# Designing a minibinder around a cysteine of a DUF3861 protein

A cysteine on a β-strand lies at the center of this site on a DUF3861 domain-containing protein from Xanthomonadaceae. The binder is a 90-residue miniprotein. All structures and outcomes described here are computed, and none has been measured in an experiment.

Target sequence: MASSPHRYRITVTPVENGGLPCQGRCSIEFEQPCVDDWMRVVESNQRLPGLSADERTALVIGARLLDGIARRHPALADDPLVGLREPLAQLLARLEVRPGD

Starting binder: SLKKEVKKVVKEFMKEFKKVMLKSGLFSKVTFSSDVSASSPKMLKELKKNLKKFKKNAKSADEGFKLFNEFGKVMAANGGTLNATLRPKQ

The predicted pose of the binder on its target:
Amino acid sequence: MASSPHRYRITVTPVENGGLPCQGRCSIEFEQPCVDDWMRVVESNQRLPGLSADERTALVIGARLLDGIARRHPALADDPLVGLREPLAQLLARLEVRPGD
Amino acid sequence: SLKKEVKKVVKEFMKEFKKVMLKSGLFSKVTFSSDVSASSPKMLKELKKNLKKFKKNAKSADEGFKLFNEFGKVMAANGGTLNATLRPKQ
Repeated sequence: MASSPHRYRITVTPVENGGLPCQGRCSIEFEQPCVDDWMRVVESNQRLPGLSADERTALVIGARLLDGIARRHPALADDPLVGLREPLAQLLARLEVRPGD
Repeated sequence: SLKKEVKKVVKEFMKEFKKVMLKSGLFSKVTFSSDVSASSPKMLKELKKNLKKFKKNAKSADEGFKLFNEFGKVMAANGGTLNATLRPKQ
């Protein structure tokens, strides 16, 4: 099936603060489009040596979030991604993604 | 009743927290979930103390986050909950 853009709701919830469990959790929530199915990306990158499962997940999702921003804004005059666009593209090429289908 | 007074203080805290976070310019929406399952005069006194501390000291989103957690600690110590969800400003 031709890939529809995925849209994810990302919620960042504090669970510890200063080494202690958070009480009264104040979450930040936002939505982002993504061209890739994140579950498939996570499944495809289970073998990144030297990283924990949480670190692998954070890496592949973080890379996809940055890529989405870079694609939507390819020519910013005051570019916050200056210097990072080519290394990011190289990282994404190394992170396996099965073709959408 | 005491439970009604606790709920009133929690409601005022929510209002004050929302005000600070929206005024910061960083967020466009604040929603809450809360539960008040038990109440006591000690709980009420501590919540009022924390509400006053919030009104006096919460001058930024960062301070607001920290003081929200302190208020939530009093809620949790008394079997209740208070949580918030913030949406970034577009």

The cysteine, Cys26, belongs to a target strand running from Arg25 to Glu31, preceded by a loop containing Pro21 to Gly24. The binder's second strand pairs with this strand through backbone hydrogen bonds, while its third helix faces the loop and Cys26. Each variant is compared with its parent, the best design up to that point.

## The paired strands

T85L is predicted to be deleterious. In the parent, binder Thr85 rests against target Glu29, but the leucine variant cannot be placed reliably on the target. Threonine is β-branched and suits strands better than leucine does, which may matter in this background.

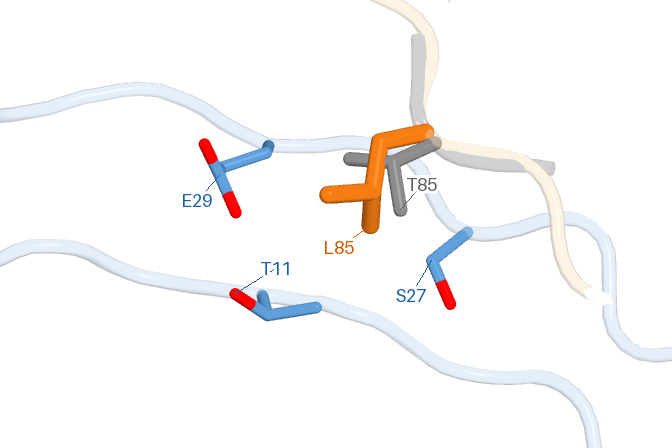
T85L near target Thr11, Ser27 and Glu29, with the old side chain in gray, the new one in orange and target residues in blue. These views use one predicted model apiece and draw its polar contacts as dashes; only those that persist from model to model count as bonds in the text.

With A84I, predicted binding is much weaker. The backbone of binder Ala84 hydrogen-bonds to target Arg25 and Ser27, and the mutant has no dependable binding mode. A larger side chain probably fits poorly where the strands meet.

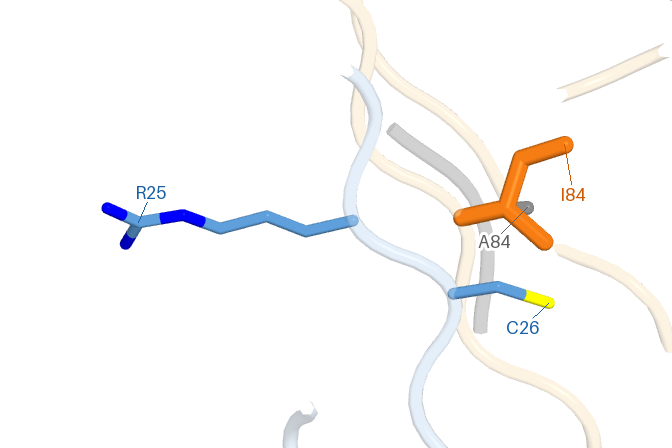
A84I beside target Arg25 and Cys26.

K73E/A84I also has a strongly negative predicted effect. Binder Lys73, on the third helix, only grazes target Gln23 in the parent, and the variant's placement is again uncertain. A84I alone does similar damage, so little can be learned about the charge reversal.

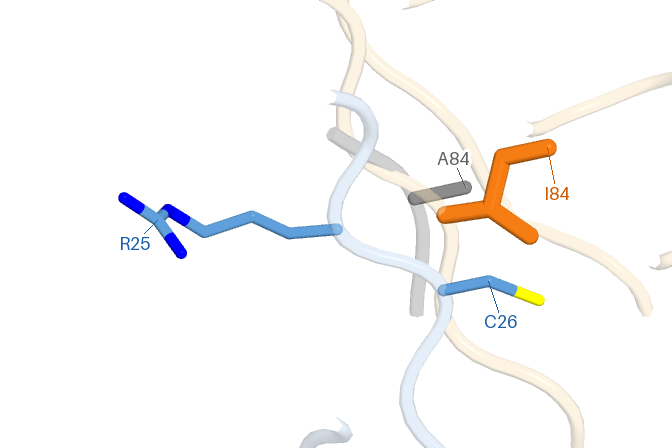
A84I, from K73E/A84I, with target Arg25 and Cys26.

## The loop and the surface around Cys26

N69S/N83R is computed to be unfavorable. Binder Asn69 lightly brushes target Asn17 and Cys22 to Gly24, whereas serine just reaches Gly24. On the binder strand, Asn83 hydrogen-bonds to the backbone of target Arg25; arginine gives up that bond and lies against Arg25 instead. Repulsion between the positive charges is a plausible cost, though the mutations are not separated.

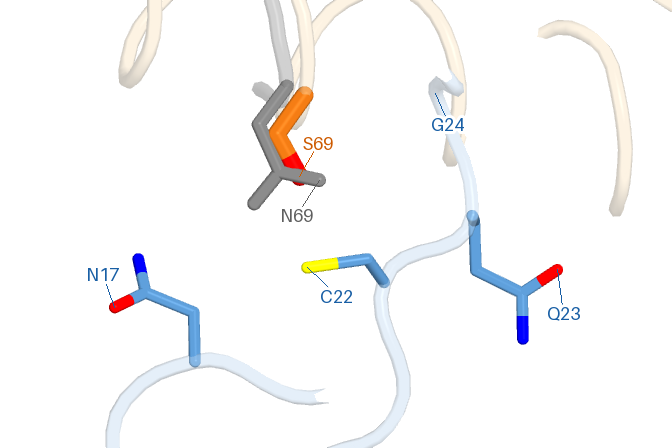
N69S facing target Asn17, Cys22, Gln23 and Gly24.

Predicted binding is weaker for F65Y/L82S. Phe65, on the binder's third helix, covers target Cys26 and Ile28, while tyrosine keeps only Cys26. Ser82 gains a backbone hydrogen bond to target Arg25, which Leu82 merely skirted. However, binder Phe27 leaves Ile28, and Asn83 and Arg87 lose hydrogen bonds to the target backbone. Together these losses may outweigh the gains.

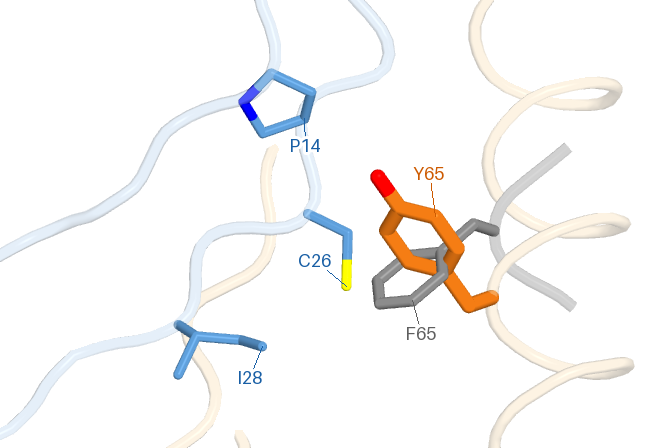
F65Y with target Pro14, Cys26 and Ile28.

The predicted effect of T85I/L86V is positive, and this variant becomes the parent. Binder Ile85 meets target Glu29 as threonine did. Val86 keeps leucine's backbone bonds to target Ser27 and Glu29 and its contact with Cys26, and also reaches Ile28. Binder Ala84 now touches Cys26, although Phe27 loses Ile28. Both new residues are β-branched and hydrophobic, which may steady the strand and tighten its fit, but neither can be credited alone.

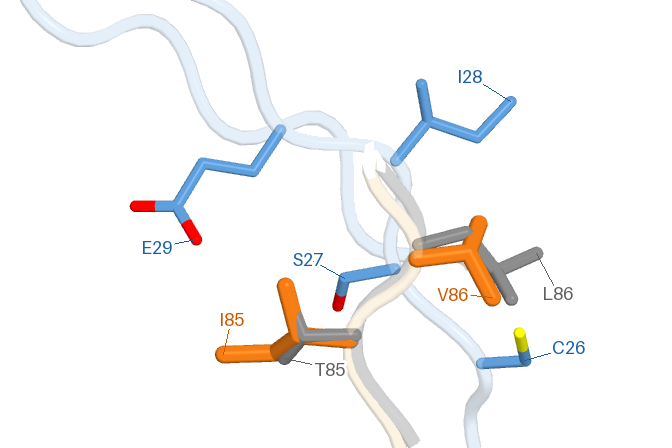
T85I and L86V along target Cys26, Ser27, Ile28 and Glu29.

N69D is predicted to be beneficial and is carried forward. Where binder Asn69 only skimmed the target loop, aspartate sits against Cys22 and hydrogen-bonds to the backbone of Gln23 and Gly24. A carboxylate is a good acceptor for backbone NH groups, so it probably anchors the helix to the loop.

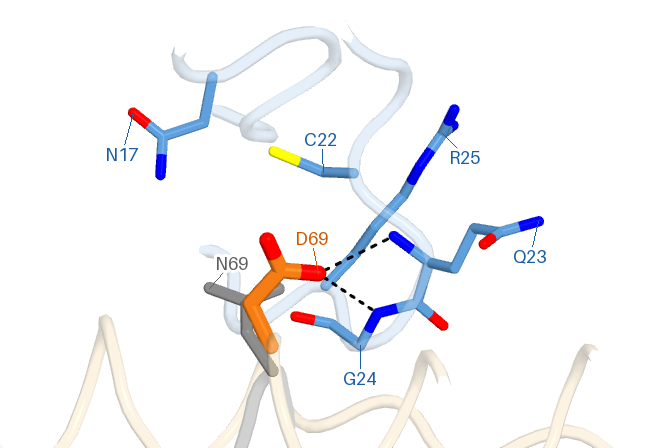
N69D among target Asn17, Cys22, Gln23, Gly24 and Arg25.

G72N/A84E is computed to be highly unfavorable. In the parent, binder Gly72 lies just within reach of target Gln23 and Gly24, and Ala84 contacts Cys26 while pairing with Arg25 and Ser27. No reliable complex emerges for the variant. Both mutations enlarge very small residues, and Glu84 would bring charge to a nonpolar contact, so either could be responsible.

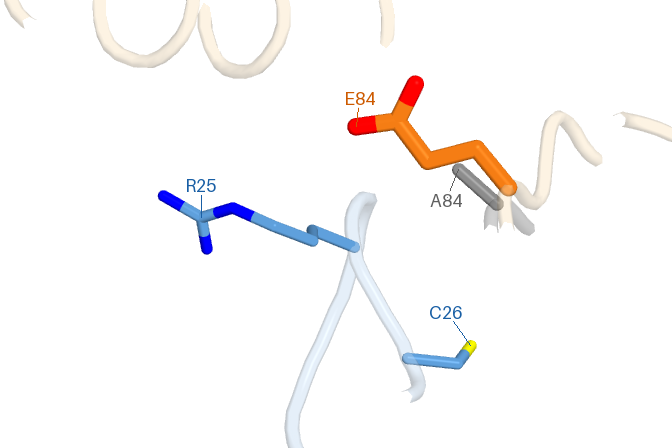
A84E next to target Arg25 and Cys26.

For F65K/L82E/P88V, the predicted effect is negative. Binder Lys65 retains target Cys26 but loses phenylalanine's contact with Ile28. Glu82 adds a backbone bond to target Arg25, and Val88 adds one to Glu29 while preserving proline's contacts with Ile28 and Phe30. Binder Asn83 loses its bond to Arg25, and Arg87 moves its salt bridge from Glu29 to Glu31. The extra strand pairing is not enough, perhaps because charges replace hydrophobic side chains at 65 and 82.

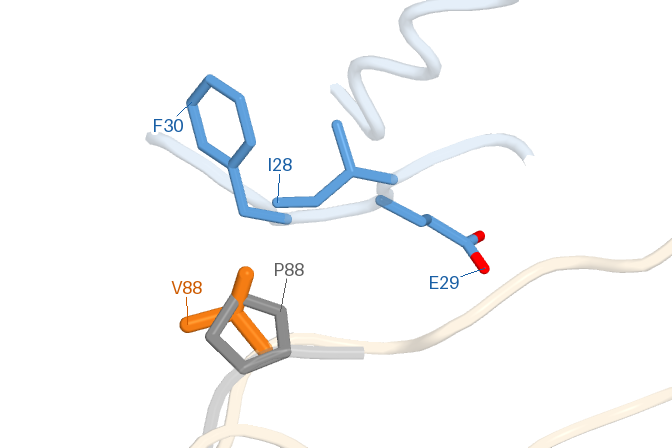
P88V alongside target Ile28, Glu29 and Phe30.

G72A makes predicted binding much weaker. Binder Gly72 has only marginal contact with target Gln23 and Gly24, whereas alanine presses against Gly24. The helix probably approaches the loop so closely here that even a methyl group is an obstruction.

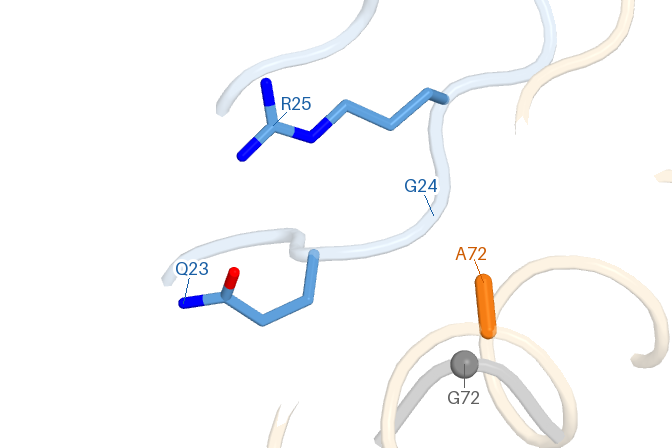
G72A opposite target Gln23, Gly24 and Arg25.

F65T/F68M/A76F is computed to be favorable, giving a new parent. All of these positions lie on the binder's third helix. Thr65 keeps target Cys26 but not Ile28, Met68 takes over phenylalanine's contacts with Gly24, Arg25 and Cys26, and Phe76 replaces alanine against Gln23. Binder Lys73 gains a hydrogen bond to the backbone of target Pro21, and Leu82 pairs with Arg25 as Asn83 loses its bond there. Less bulk near Cys26 and more over Gln23 may seat the helix better, though the individual contributions are unknown. Giving up Ile28 at position 65, as tyrosine and lysine also did, is evidently not decisive.

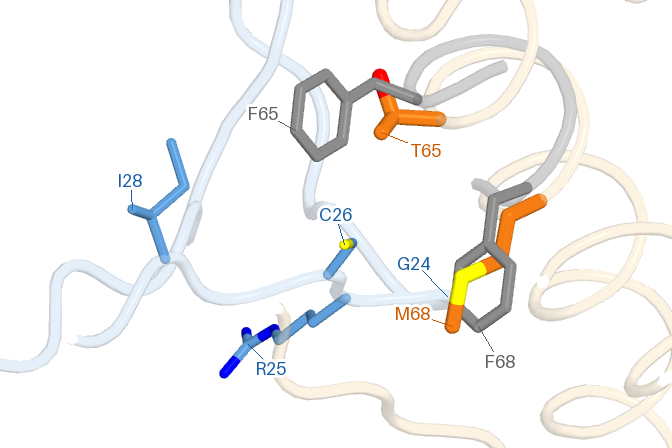
F65T and F68M around target Gly24, Arg25, Cys26 and Ile28.

## The strand opposite Ile28 and Glu29

F17P/V86I/R87S is predicted to be severely deleterious. In the parent, binder Phe17 touches target Cys26, Val86 covers Cys26 and Ile28, and Arg87 forms a salt bridge with Glu29, despite lying near target Arg9. The variant's position on the target is unresolved. Proline probably disrupts the first helix and serine cannot form the salt bridge, so Ile86 cannot be judged separately.

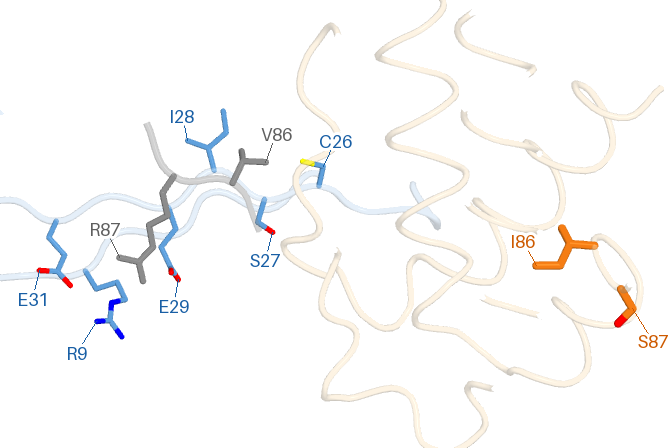
V86I and R87S, overlaid on the parent's pose, with target Arg9, Cys26, Ile28 and Glu29.

The predicted effect of N83E/V86W is strongly negative. Binder Glu83 forms a salt bridge with target Arg25, which asparagine hardly reached. Trp86 keeps the backbone bonds and Cys26 but loses valine's contact with Ile28, which binder Pro88 now touches. Tryptophan is probably too large for this space, and the salt bridge does not rescue the variant.

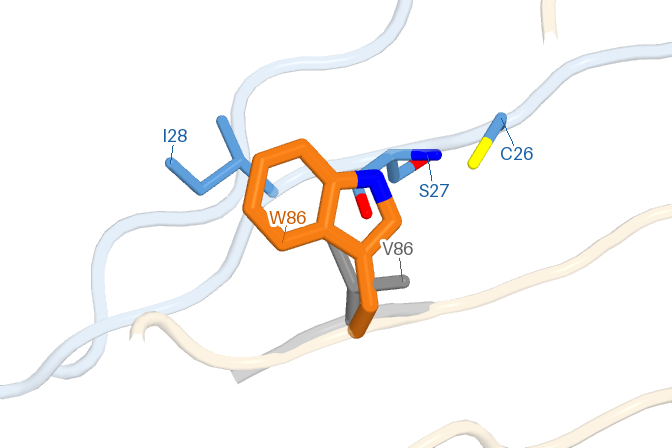
V86W with target Cys26, Ser27 and Ile28.

Predicted binding is likewise far weaker with L82F/V86E. Binder Phe82 loses leucine's backbone bond to target Arg25, although Asn83 regains a bond there. Glu86 still pairs with Ser27 and Glu29 but abandons both Cys26 and Ile28. Binder Ala84 also leaves Cys26, while Pro88 picks up Ile28. A carboxylate on this nonpolar patch is the likelier cause.

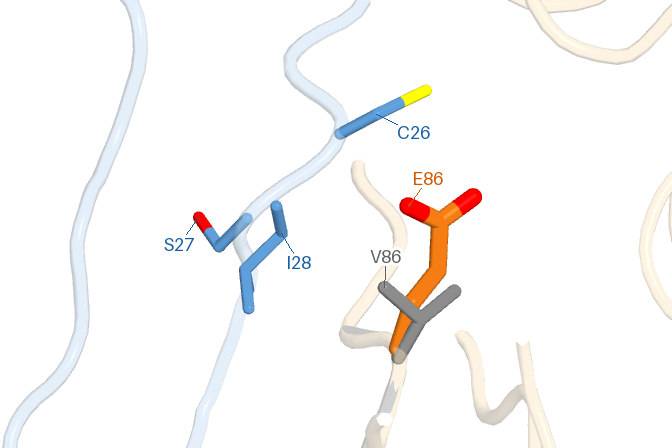
V86E facing target Cys26, Ser27 and Ile28.

I85L is predicted to be neutral, and the parent is retained. Binder Leu85 touches target Ser27 as well as Glu29, Met68 loses Cys26, and the bond to Arg25 passes from Leu82 to Asn83. Leucine was deleterious here in the starting design, so its effect seems to depend on the surrounding sequence; the contacts do not show why.

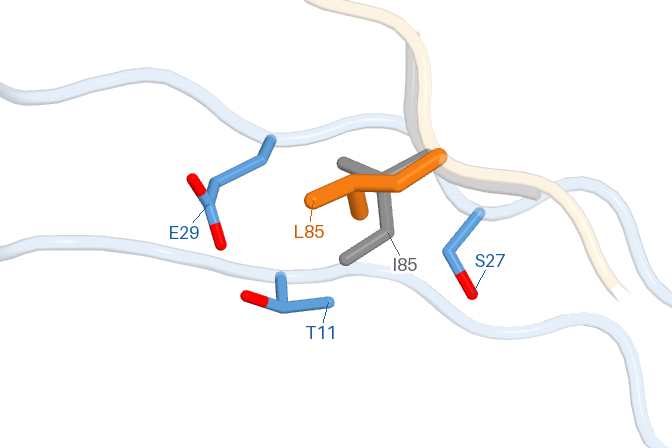
I85L near target Thr11, Ser27 and Glu29.

## The third helix and the adjoining strand

D69T is computed to be unfavorable. Binder Thr69 keeps the hydrogen bond to target Gly24 but loses aspartate's bond to Gln23 and its contact with Cys22. Binder Lys73 also releases Pro21 and Gln23, and a new bond from Arg87 to the Glu29 backbone does not compensate. A hydroxyl apparently holds this loop less well than a carboxylate.

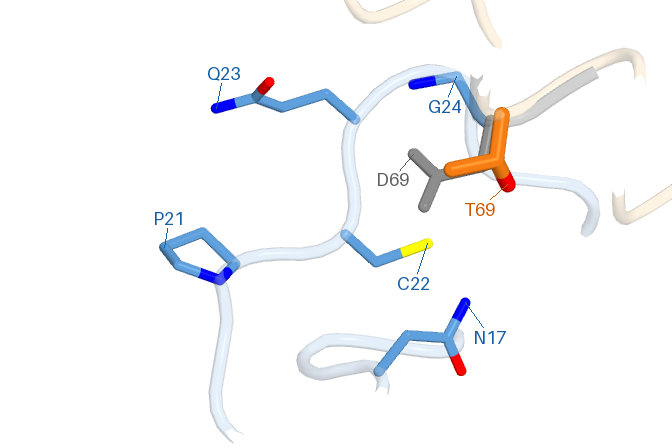
D69T beside target Asn17, Pro21, Cys22, Gln23 and Gly24.

With K73D/A84I/V86L, predicted binding is markedly weaker. Binder Asp73 trades lysine's contacts with target Pro21 and Gln23 for a salt bridge to Arg25, which Asp69 and Gly72 now also engage. Ile84 and Leu86 preserve the strand pairing and touch Cys26, but Leu86 misses Ile28. Binder Phe17 and Thr65 lose Cys26, and Met68 loses Gly24. The larger strand residues may push the helices away, consistent with the cost of A84I alone.

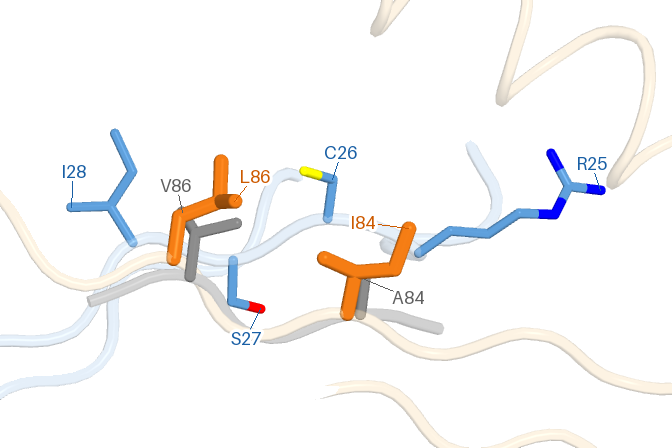
A84I and V86L against target Arg25, Cys26, Ser27 and Ile28.

## What the target asks of a binder

The best design overall carries F65T/F68M/N69D/A76F/T85I/L86V. Its predicted binding is much stronger than that of the starting design, and its interface is modelled with confidence.

Final binder: SLKKEVKKVVKEFMKEFKKVMLKSGLFSKVTFSSDVSASSPKMLKELKKNLKKFKKNAKSADEGTKLMDEFGKVMFANGGTLNAIVRPKQ

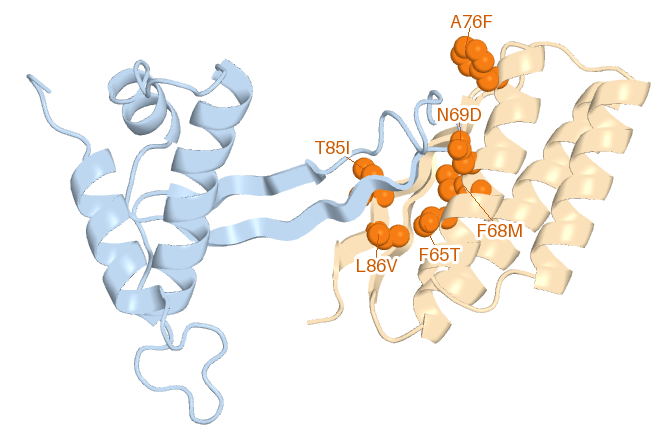
The final complex, with the target in pale blue, the binder in pale orange and side chains that differ from the start as orange spheres.

The predictions favor a binder strand that pairs with target Arg25, Ser27 and Glu29 through the backbones of residues 82, 84 and 86. Position 84 is best kept as small as alanine, and 86 suits a compact hydrophobe such as valine that covers both Cys26 and Ile28. Isoleucine or leucine serves at 85 in the improved background, with Arg87 supplying a salt bridge to Glu29 and Pro88 meeting Phe30.

On the helices, the predictions favor uncharged side chains around Cys26, here Phe17, Thr65 and Met68, with Phe76 over Gln23, though none of these is tested alone. The clearest preferences are at the target loop: aspartate at 69 to bond with its backbone, and glycine at 72 to leave it room.

Added bulk at 72 or 84 is best avoided, as are, on less direct evidence, a large or charged residue at 86, a positive charge at 83 and proline in the first helix. New salt bridges to Arg25 and extra backbone bonds do not by themselves improve predicted binding, which appears to depend more on a close fit around Cys26 and the loop.